# Shaping a minibinder for a JAB domain protein

The target is a JAB domain-containing protein from Alphaproteobacteria.

Target sequence: MQDEYLLWRDPAPGPYVPIGSVLRLPPTAISATRELLQREGRRESCVFWYGERDGDTALVRSVRAPTQRSMPGNYHVEPDAISEMVRDLPEGWKPLAQIHSHPGMGTEHSRYDDRMISSRRILSIVFPIYGVPAAPWPQGIGVHEWQNDYWHMLSPGQVHGRLEVIAAPAVDRRDFR

Starting binder: PYIKFTGKGDPDLAQEFFFKVQYFLNKGLAEDALEMLEFEEEEFKKHPKLYKKFQKLKQKVLAAL

Computed backbone of the complex, before any changes:
Amino acid sequence: MQDEYLLWRDPAPGPYVPIGSVLRLPPTAISATRELLQREGRRESCVFWYGERDGDTALVRSVRAPTQRSMPGNYHVEPDAISEMVRDLPEGWKPLAQIHSHPGMGTEHSRYDDRMISSRRILSIVFPIYGVPAAPWPQGIGVHEWQNDYWHMLSPGQVHGRLEVIAAPAVDRRDFR
Amino acid sequence: PYIKFTGKGDPDLAQEFFFKVQYFLNKGLAEDALEMLEFEEEEFKKHPKLYKKFQKLKQKVLAAL
């Protein structure tokens, strides 16, 4: 059964159509993200992935937590916190994903989540249980992508096709909080 | 850019906030529910109809502490 707050989203206007793009991430992107999310304890928080795009592939190079306001069921990131967070990014590194945590096991978008994602050209990724590991990657992770005016939650098979863990240098990890 | 929770009178975001507070209350986490209410109270005060609903929910949360 879905969580009560998910009953307030409209259903998808149509199915998600896989687009052939792959976001590659080193294992350190996952561990850095979990550590940064867990620093807020029982409060939702936000992390961004930045890196290089090359055609239909992209590689996460940097994992960053902006200055933000965290609470048990929400988070807020102001535009100038994003500006501050990206000021020292290497030229050519682009936003690839916006990550946030949820209190429980549910990783669907709420209507609030639909409005909180900074760009429709990036992935929105939700970690359950405030970022505490509960299953092998990527089980239990909510991956969302904008298509046809809607944030689609990808099925497990679609997630396997969209995210790829690869051997790569450790991510540049920054915490601006 | 991110939208403040009740900025520009977005009633869907206000309704979502109330359901999240109720979610914590239903889980027996009244202190977490109260923390959320206190975080947003000043913003809700700017919207009298929403603030009336907010205050009813806040009383319910306070009674459950």
């Amino acid at each position: 059964m879905q969580d009560e707050y998910l009953l307030w989203r409209d259903p998808a206007p149509g199915p998600y159509v896989p687009i052939g793009s792959v976001l590659r991430l080193p294992p350190t992107a996952i561990s850095a993200t979990r550590e940064l999310l867990q620093r807020e304890g029982r409060r939702e928080s936000c992390v961004f992935w930045y890196g290089e795009r090359d055609g239909d592939t992209a590689l996460v190079r940097s994992v960053r937590a902006p200055t933000q306001r965290s609470m048990p069921g929400n988070y807020h990131v102001e535009p100038d916190a994003i500006s501050e967070m990206v000021r020292d990014l290497p030229e050519g590194w682009k936003p690839l994903a916006q990550i946030h945590s949820h209190p429980g096991m549910g990783t669907e978008h709420s209507r609030y989540d639909d409005r909180m994602i900074s760009s429709r050209r990036i992935l929105s990724i939700v970690f359950p249980i405030y970022g505490v590991p509960a299953a092998p990657w990527p089980q239990g992770i909510g991956v969302h992508e904008w298509q046809n005016d809607y944030w689609h939650m990808l099925s497990p098979g679609q997630v396997h096709g969209r995210l790829e863990v690869i051997a790569a240098p450790a991510v540049d990890r920054r915490d601006f909080r | 850019p991110y939208i403040k929770f009740t900025g520009k009178g977005d009633p869907d975001l206000a309704q979502e906030f109330f359901f999240k507070v109720q979610y914590f209350l239903n889980k027996g986490l009244a202190e977490d529910a109260l923390e959320m209410l206190e975080f947003e109270e000043e913003e809700f005060k700017k919207h009298p109809k929403l603030y009336k609903k907010f205050q009813k929910l806040k009383q319910k949360v306070l009674a459950a502490l």

Every structure and outcome here is a computed prediction, and none was measured in a binding experiment.

## The first helix and its neighboring loops

Round 1 makes Glu16Lys+Phe24Glu in the binder, and the result is far inferior by the score. In the starting design, our first template, Glu16 hydrogen-bonds to target Ser110 and the Arg111 backbone, while Phe24 rests on target Pro72, Gly73 and Pro103. The variant has no reliable placement. Either a lysine near arginine or a charge against prolines could be responsible.

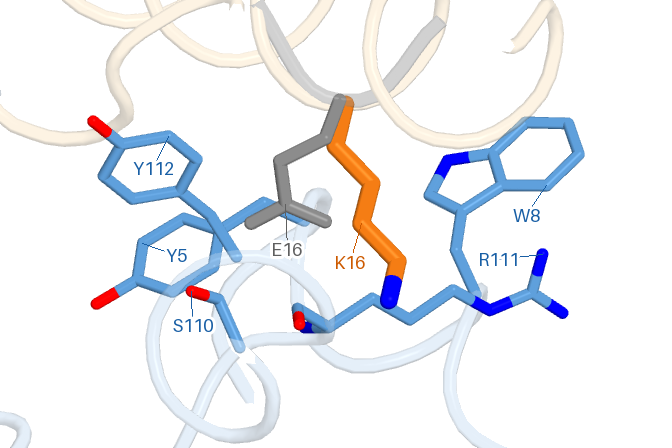
Glu16Lys overlaid on the template's pose, with the old side chain gray, the new one orange, and target residues including Ser110 and Arg111 blue. These views use one predicted model apiece and draw its polar contacts as dashes; only those that persist from model to model count as bonds in the text.

Round 2 tries Phe24His alone, which proves inferior. No dependable pose emerges, suggesting that a smaller, more polar ring suits the target's proline patch less well.

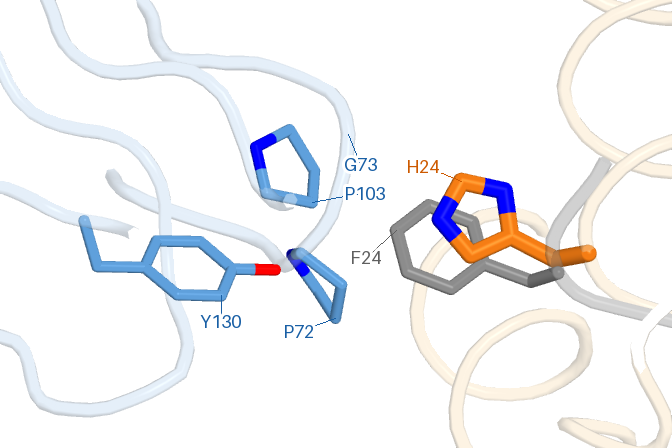
Phe24His beside target Pro72, Gly73, Pro103 and Tyr130.

Tyr2Phe, in round 3, leaves the score essentially unchanged and is not kept. This loop tyrosine only grazes target Ile82 and Ser118, and phenylalanine likewise skims target Met116, Ile117 and Ser118, so the hydroxyl seems to contribute little.

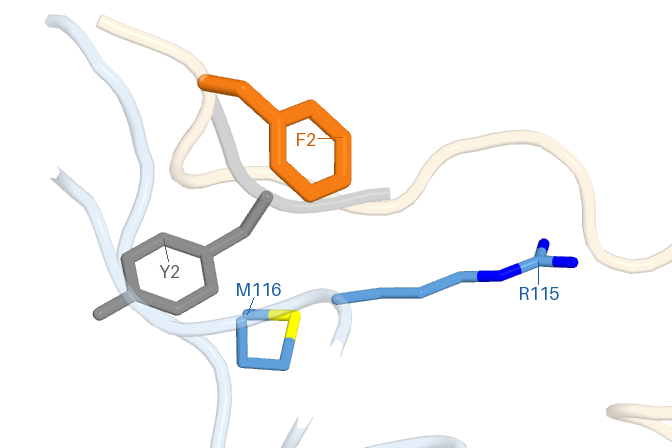
Tyr2Phe near target Arg115 and Met116, with the old binder overlaid on the new pose.

Round 4's Phe24Leu+Leu29Gln is inferior by the score, and its placement is uncertain. Leucine may cover the target's prolines less well than a flat ring, although the change to binder Leu29, which brushes target Arg42, could also matter.

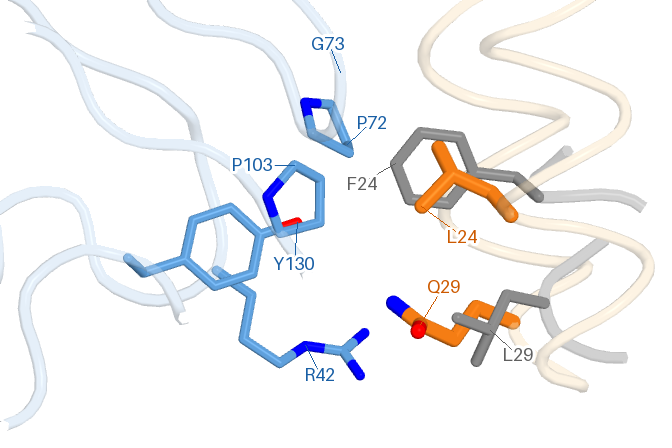
Phe24Leu+Leu29Gln with target Arg42, Pro72, Gly73 and Pro103.

Round 5 introduces Tyr23Trp, which is superior and becomes the template. Tyrosine hardly reaches target Pro103 and Gly104, whereas the larger indole lies against target Met1 and Pro103. Elsewhere, binder Glu16 gains packing with target Tyr5 and Arg111, and binder Phe39 leaves target Arg69. The benefit therefore need not come from the indole's own contacts.

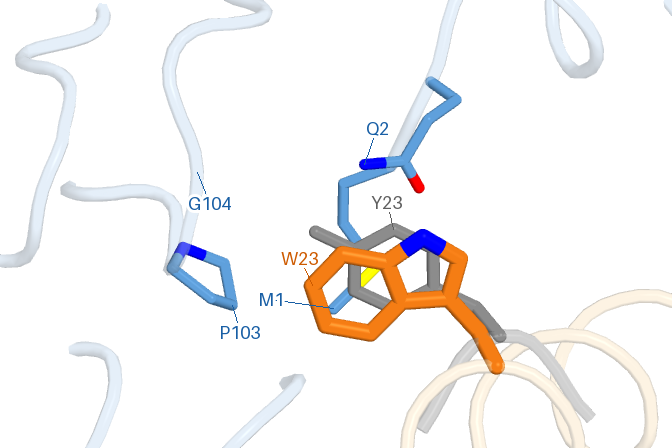
Tyr23Trp among target Met1, Gln2, Pro103 and Gly104.

## Around the amino termini of both chains

With Phe19Glu+Trp23Phe, round 6 is far inferior by the score and yields no trustworthy pose. In the template, Phe19 sits against target Glu4, Tyr5 and Trp8. Glutamate would replace that aromatic packing with a negative charge beside another, a plausible cost, though the ring facing target Met1 and Pro103 shrinks at the same time.

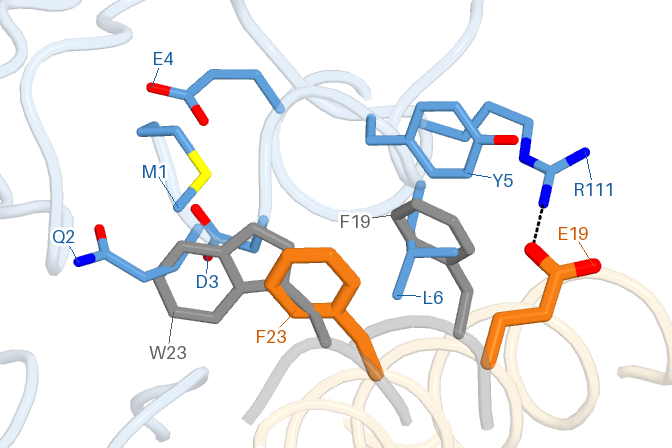
Phe19Glu+Trp23Phe with target Met1 through Leu6 and Arg111.

Round 7 tests Tyr2Phe on the current template, and the two come out about level. Tyrosine's faint contacts with target Pro79 and Arg115 give way to packing against target Ile82, while binder Glu16 loses target Tyr5. The template keeps its tyrosine.

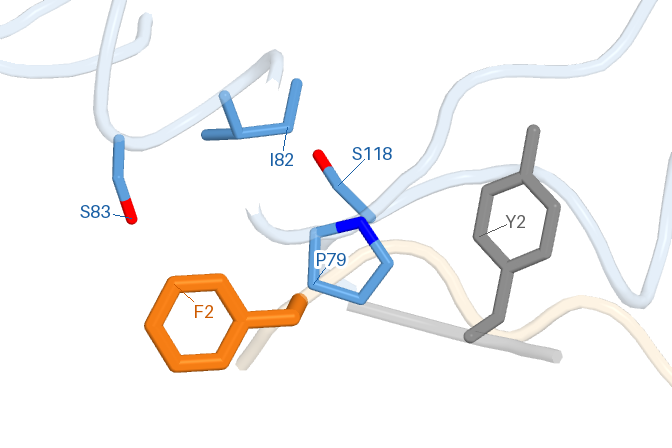
Tyr2Phe near target Pro79, Ile82 and Ser118, with the old binder overlaid on the new pose.

In round 8, Trp23Lys makes no appreciable difference to the score. Lysine gives up the packing against target Met1 and Pro103 and finds no lasting partner. Those contacts thus appear dispensable, and they do not explain round 5's gain. Trp23 stays.

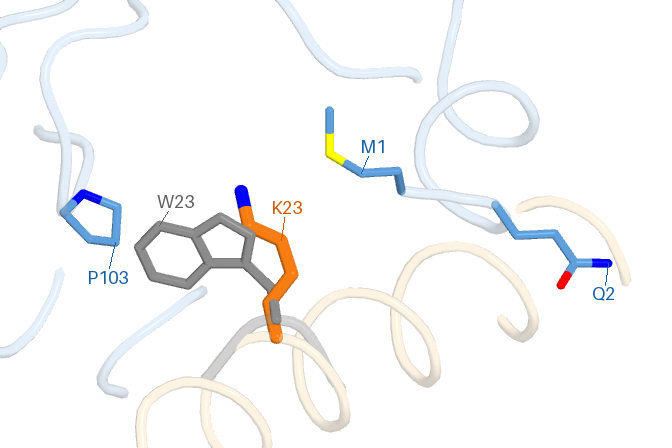
Trp23Lys beside target Met1, Gln2 and Pro103.

Asp12Ala+Lys20Glu leaves round 9 far inferior. Binder Asp12 forms a salt bridge with target Arg111 in the template, while Lys20 lies along target Met1 and Tyr5 and hydrogen-bonds to target Asn74 and the Gly73 backbone. Alanine cannot form the bridge, and glutamate cannot donate hydrogen bonds as lysine does. Either loss might explain why the variant cannot be placed reliably.

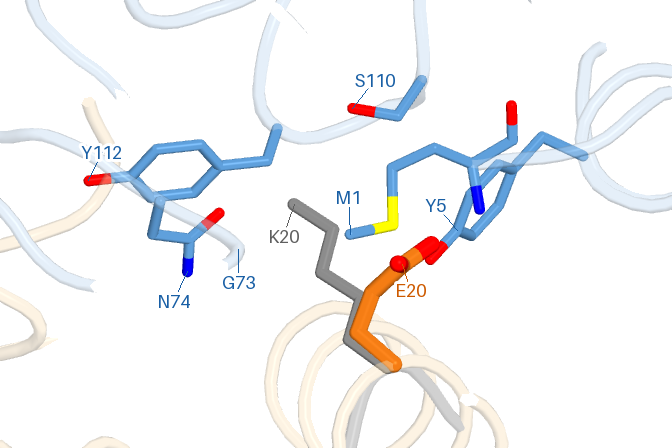
Lys20Glu overlaid on the template's pose, near target Met1, Tyr5, Gly73 and Asn74.

## The binder's loops and the target's Trp8 and proline patches

Round 10 pairs Tyr2Leu+Phe24Thr and is also far inferior by the score, with no convincing pose. Tyr2 has only glancing contacts to lose, but Phe24 covers target Pro72, Gly73 and Pro103. Small, polar threonine is the likelier culprit, though this pair cannot prove it.

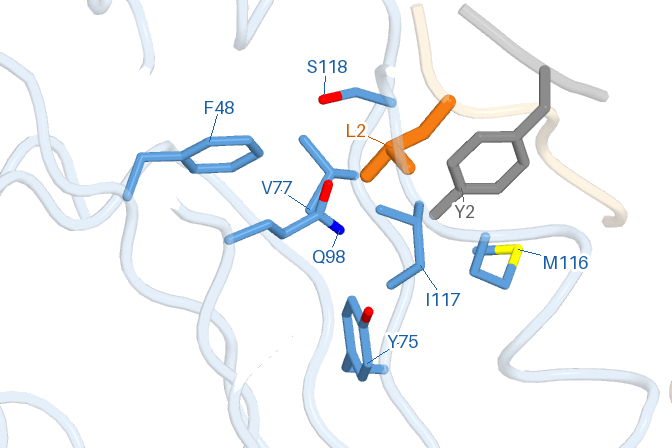
Tyr2Leu with target Phe48, Tyr75, Val77 and Met116.

Round 11 brings Gln15Lys+Leu29Trp, a superior design that becomes the template. Lysine leans on target Trp8 as glutamine did, and tryptophan packs against target Arg42, which leucine scarcely reached. Binder Ile3 also gains target Arg115 and Met116, and binder Phe5 gains target Asn74. Each substitution puts a positive side chain and an aromatic ring together, often a favorable pairing, so either may contribute.

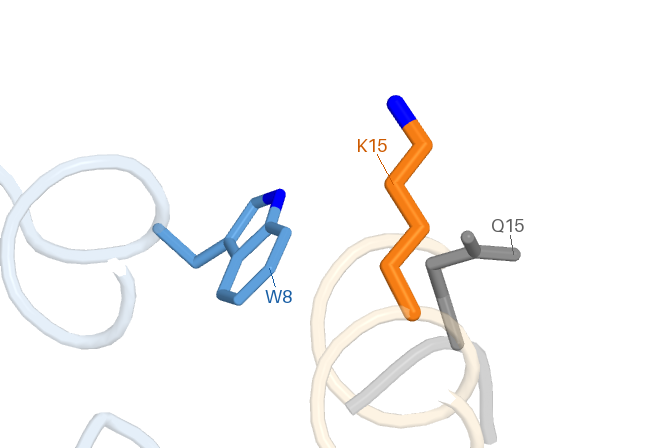
Gln15Lys beside target Trp8.

Tyr2Phe+Phe24His, in round 12, is inferior by the score. Position 2 trades a hydrogen bond with target His76 for packing against target Val77 and Met116, and the new contacts of binder Ile3 and Phe5 disappear. His24 still touches both target prolines and hydrogen-bonds to target Tyr130 and the Pro72 backbone, but loses Gly73. Together with round 2, this suggests that polar bonds do not make up for phenylalanine's nonpolar face.

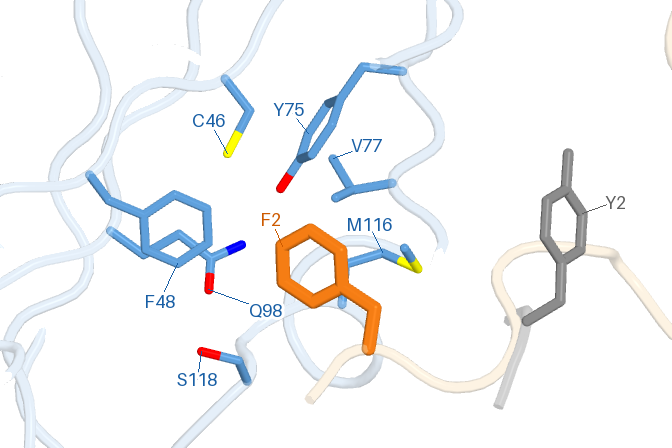
Tyr2Phe near target Tyr75, Val77 and Met116, with the old binder overlaid on the new pose.

## The target's Arg111 and Arg115 helix and its surroundings

Round 13 makes Asp10Glu+Trp23Leu, which is far inferior and lacks a credible pose. Binder Asp10 bridges target Arg111 and Arg115 in the template, and Trp23 covers target Met1, Pro103 and Gly104. Since position 23 tolerated lysine earlier, the longer acid may be misaligning the bridges, but leucine is not ruled out.

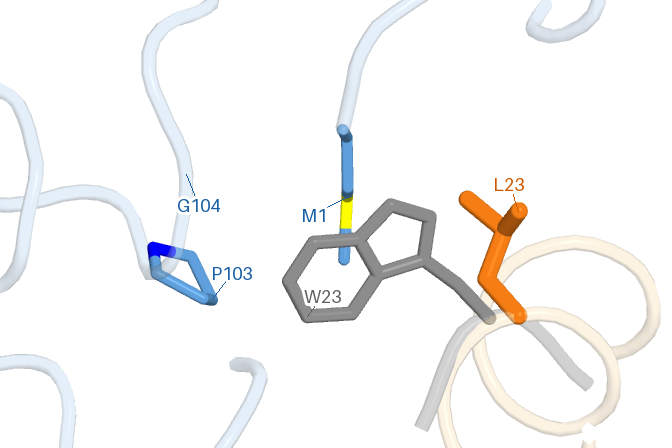
Trp23Leu beside target Met1, Pro103 and Gly104.

For round 14, Ile3Gln+Glu16Arg gives a design far inferior by the score. Glu16's hydrogen bonds to target Ser110 and the backbone of Arg111 and Tyr112 give way to a positive charge near target Arg111 and Arg115, probably causing repulsion. Gln3 hydrogen-bonds to target Arg115, but loses isoleucine's backbone bond to target Tyr112 and its packing against target Arg115 and Met116. The whole binder shifts, and both substitutions may share the blame.

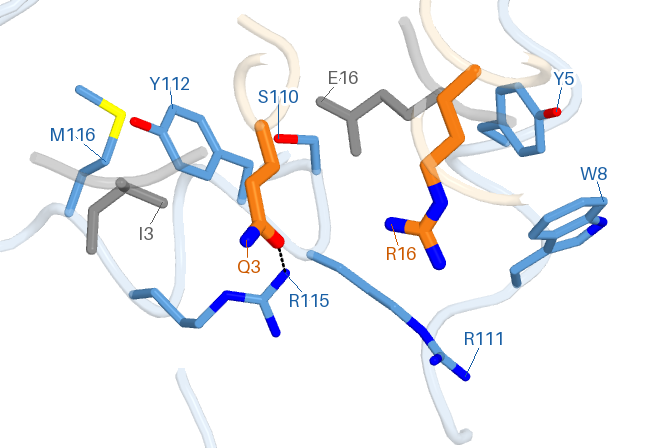
Ile3Gln+Glu16Arg with target Ser110, Arg111, Tyr112, Arg115 and Met116.

Round 15 combines Tyr2Phe+His47Asn, and the pair is superior and carried forward. Position 2 moves from target His76 to pack against target Glu78, while neither residue at binder position 47 holds a target contact. Binder Met36 gains target Met71, yet Asp12 loses its bridge to target Arg111 and Glu16 its hydrogen bond to target Ser110. These contacts do not explain the gain, and neither substitution can take sole credit.

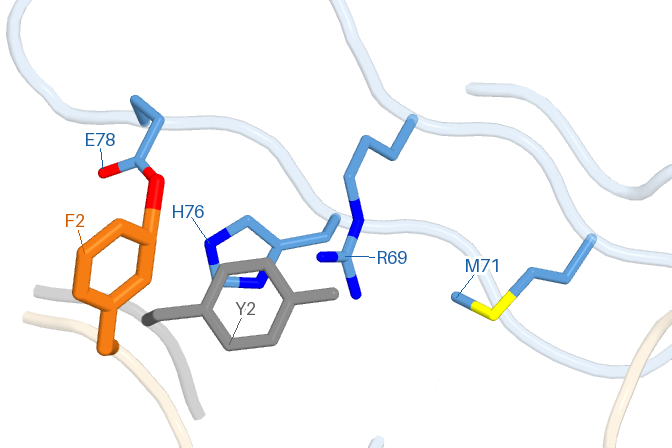
Tyr2Phe near target Arg69, Met71, His76 and Glu78.

Phe19Gln+Lys20Ile, in round 16, is far inferior by the score. Phe19 had packed against target Glu4 and Trp8, and Lys20 had hydrogen-bonded to target Gly73 and Asn74. Their replacements touch only target Tyr5, and binder Asp10 loses its bridge to target Arg111. Removing the aromatic ring, the hydrogen-bond donor or both probably accounts for the decline.

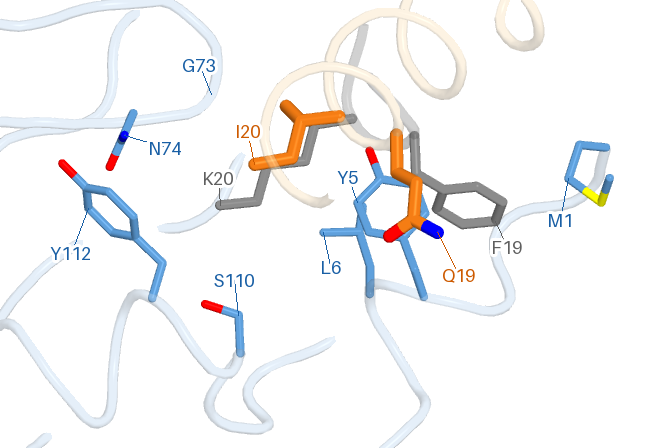
Phe19Gln+Lys20Ile with target Met1, Tyr5, Gly73 and Asn74.

## The whole interface

The best design is round 15's, far superior to the start by the score. It carries Tyr2Phe+Gln15Lys+Tyr23Trp+Leu29Trp+His47Asn.

Final binder: PFIKFTGKGDPDLAKEFFFKVQWFLNKGWAEDALEMLEFEEEEFKKNPKLYKKFQKLKQKVLAAL

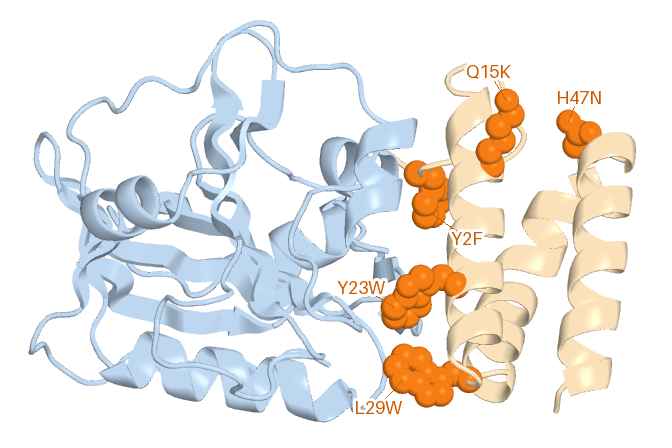
The final complex, with the target pale blue, the binder pale orange and side chains that differ from the start as orange spheres.

The predictions favor acidic binder residues facing target Arg111 and Arg115: Asp10 for salt bridges and Glu16 for backbone hydrogen bonds, with Asp12 alongside. Nonpolar Ile3, Phe5 and Leu13 surround target Tyr112. Further along the first helix, they favor aromatic Phe19 against target Trp8, Lys20 bonding to target Gly73 and Asn74, and Phe24 on the target's prolines.

The binder's second helix, never varied here, pairs Asp32 and Glu35 with target Arg42 and Arg43, and sets Met36, Phe39 and Glu40 against target Met71. At the edges, binder position 23 accepts tryptophan or lysine, while Lys15 with Trp29, and Phe2 with Asn47, are supported only as pairs.

For predicted binding, avoid replacing Phe24 or putting a positive charge at position 16. Designs that make position 19 polar, remove Lys20 or lengthen Asp10 also fare poorly, although of all these cautions only Phe24His was tested alone.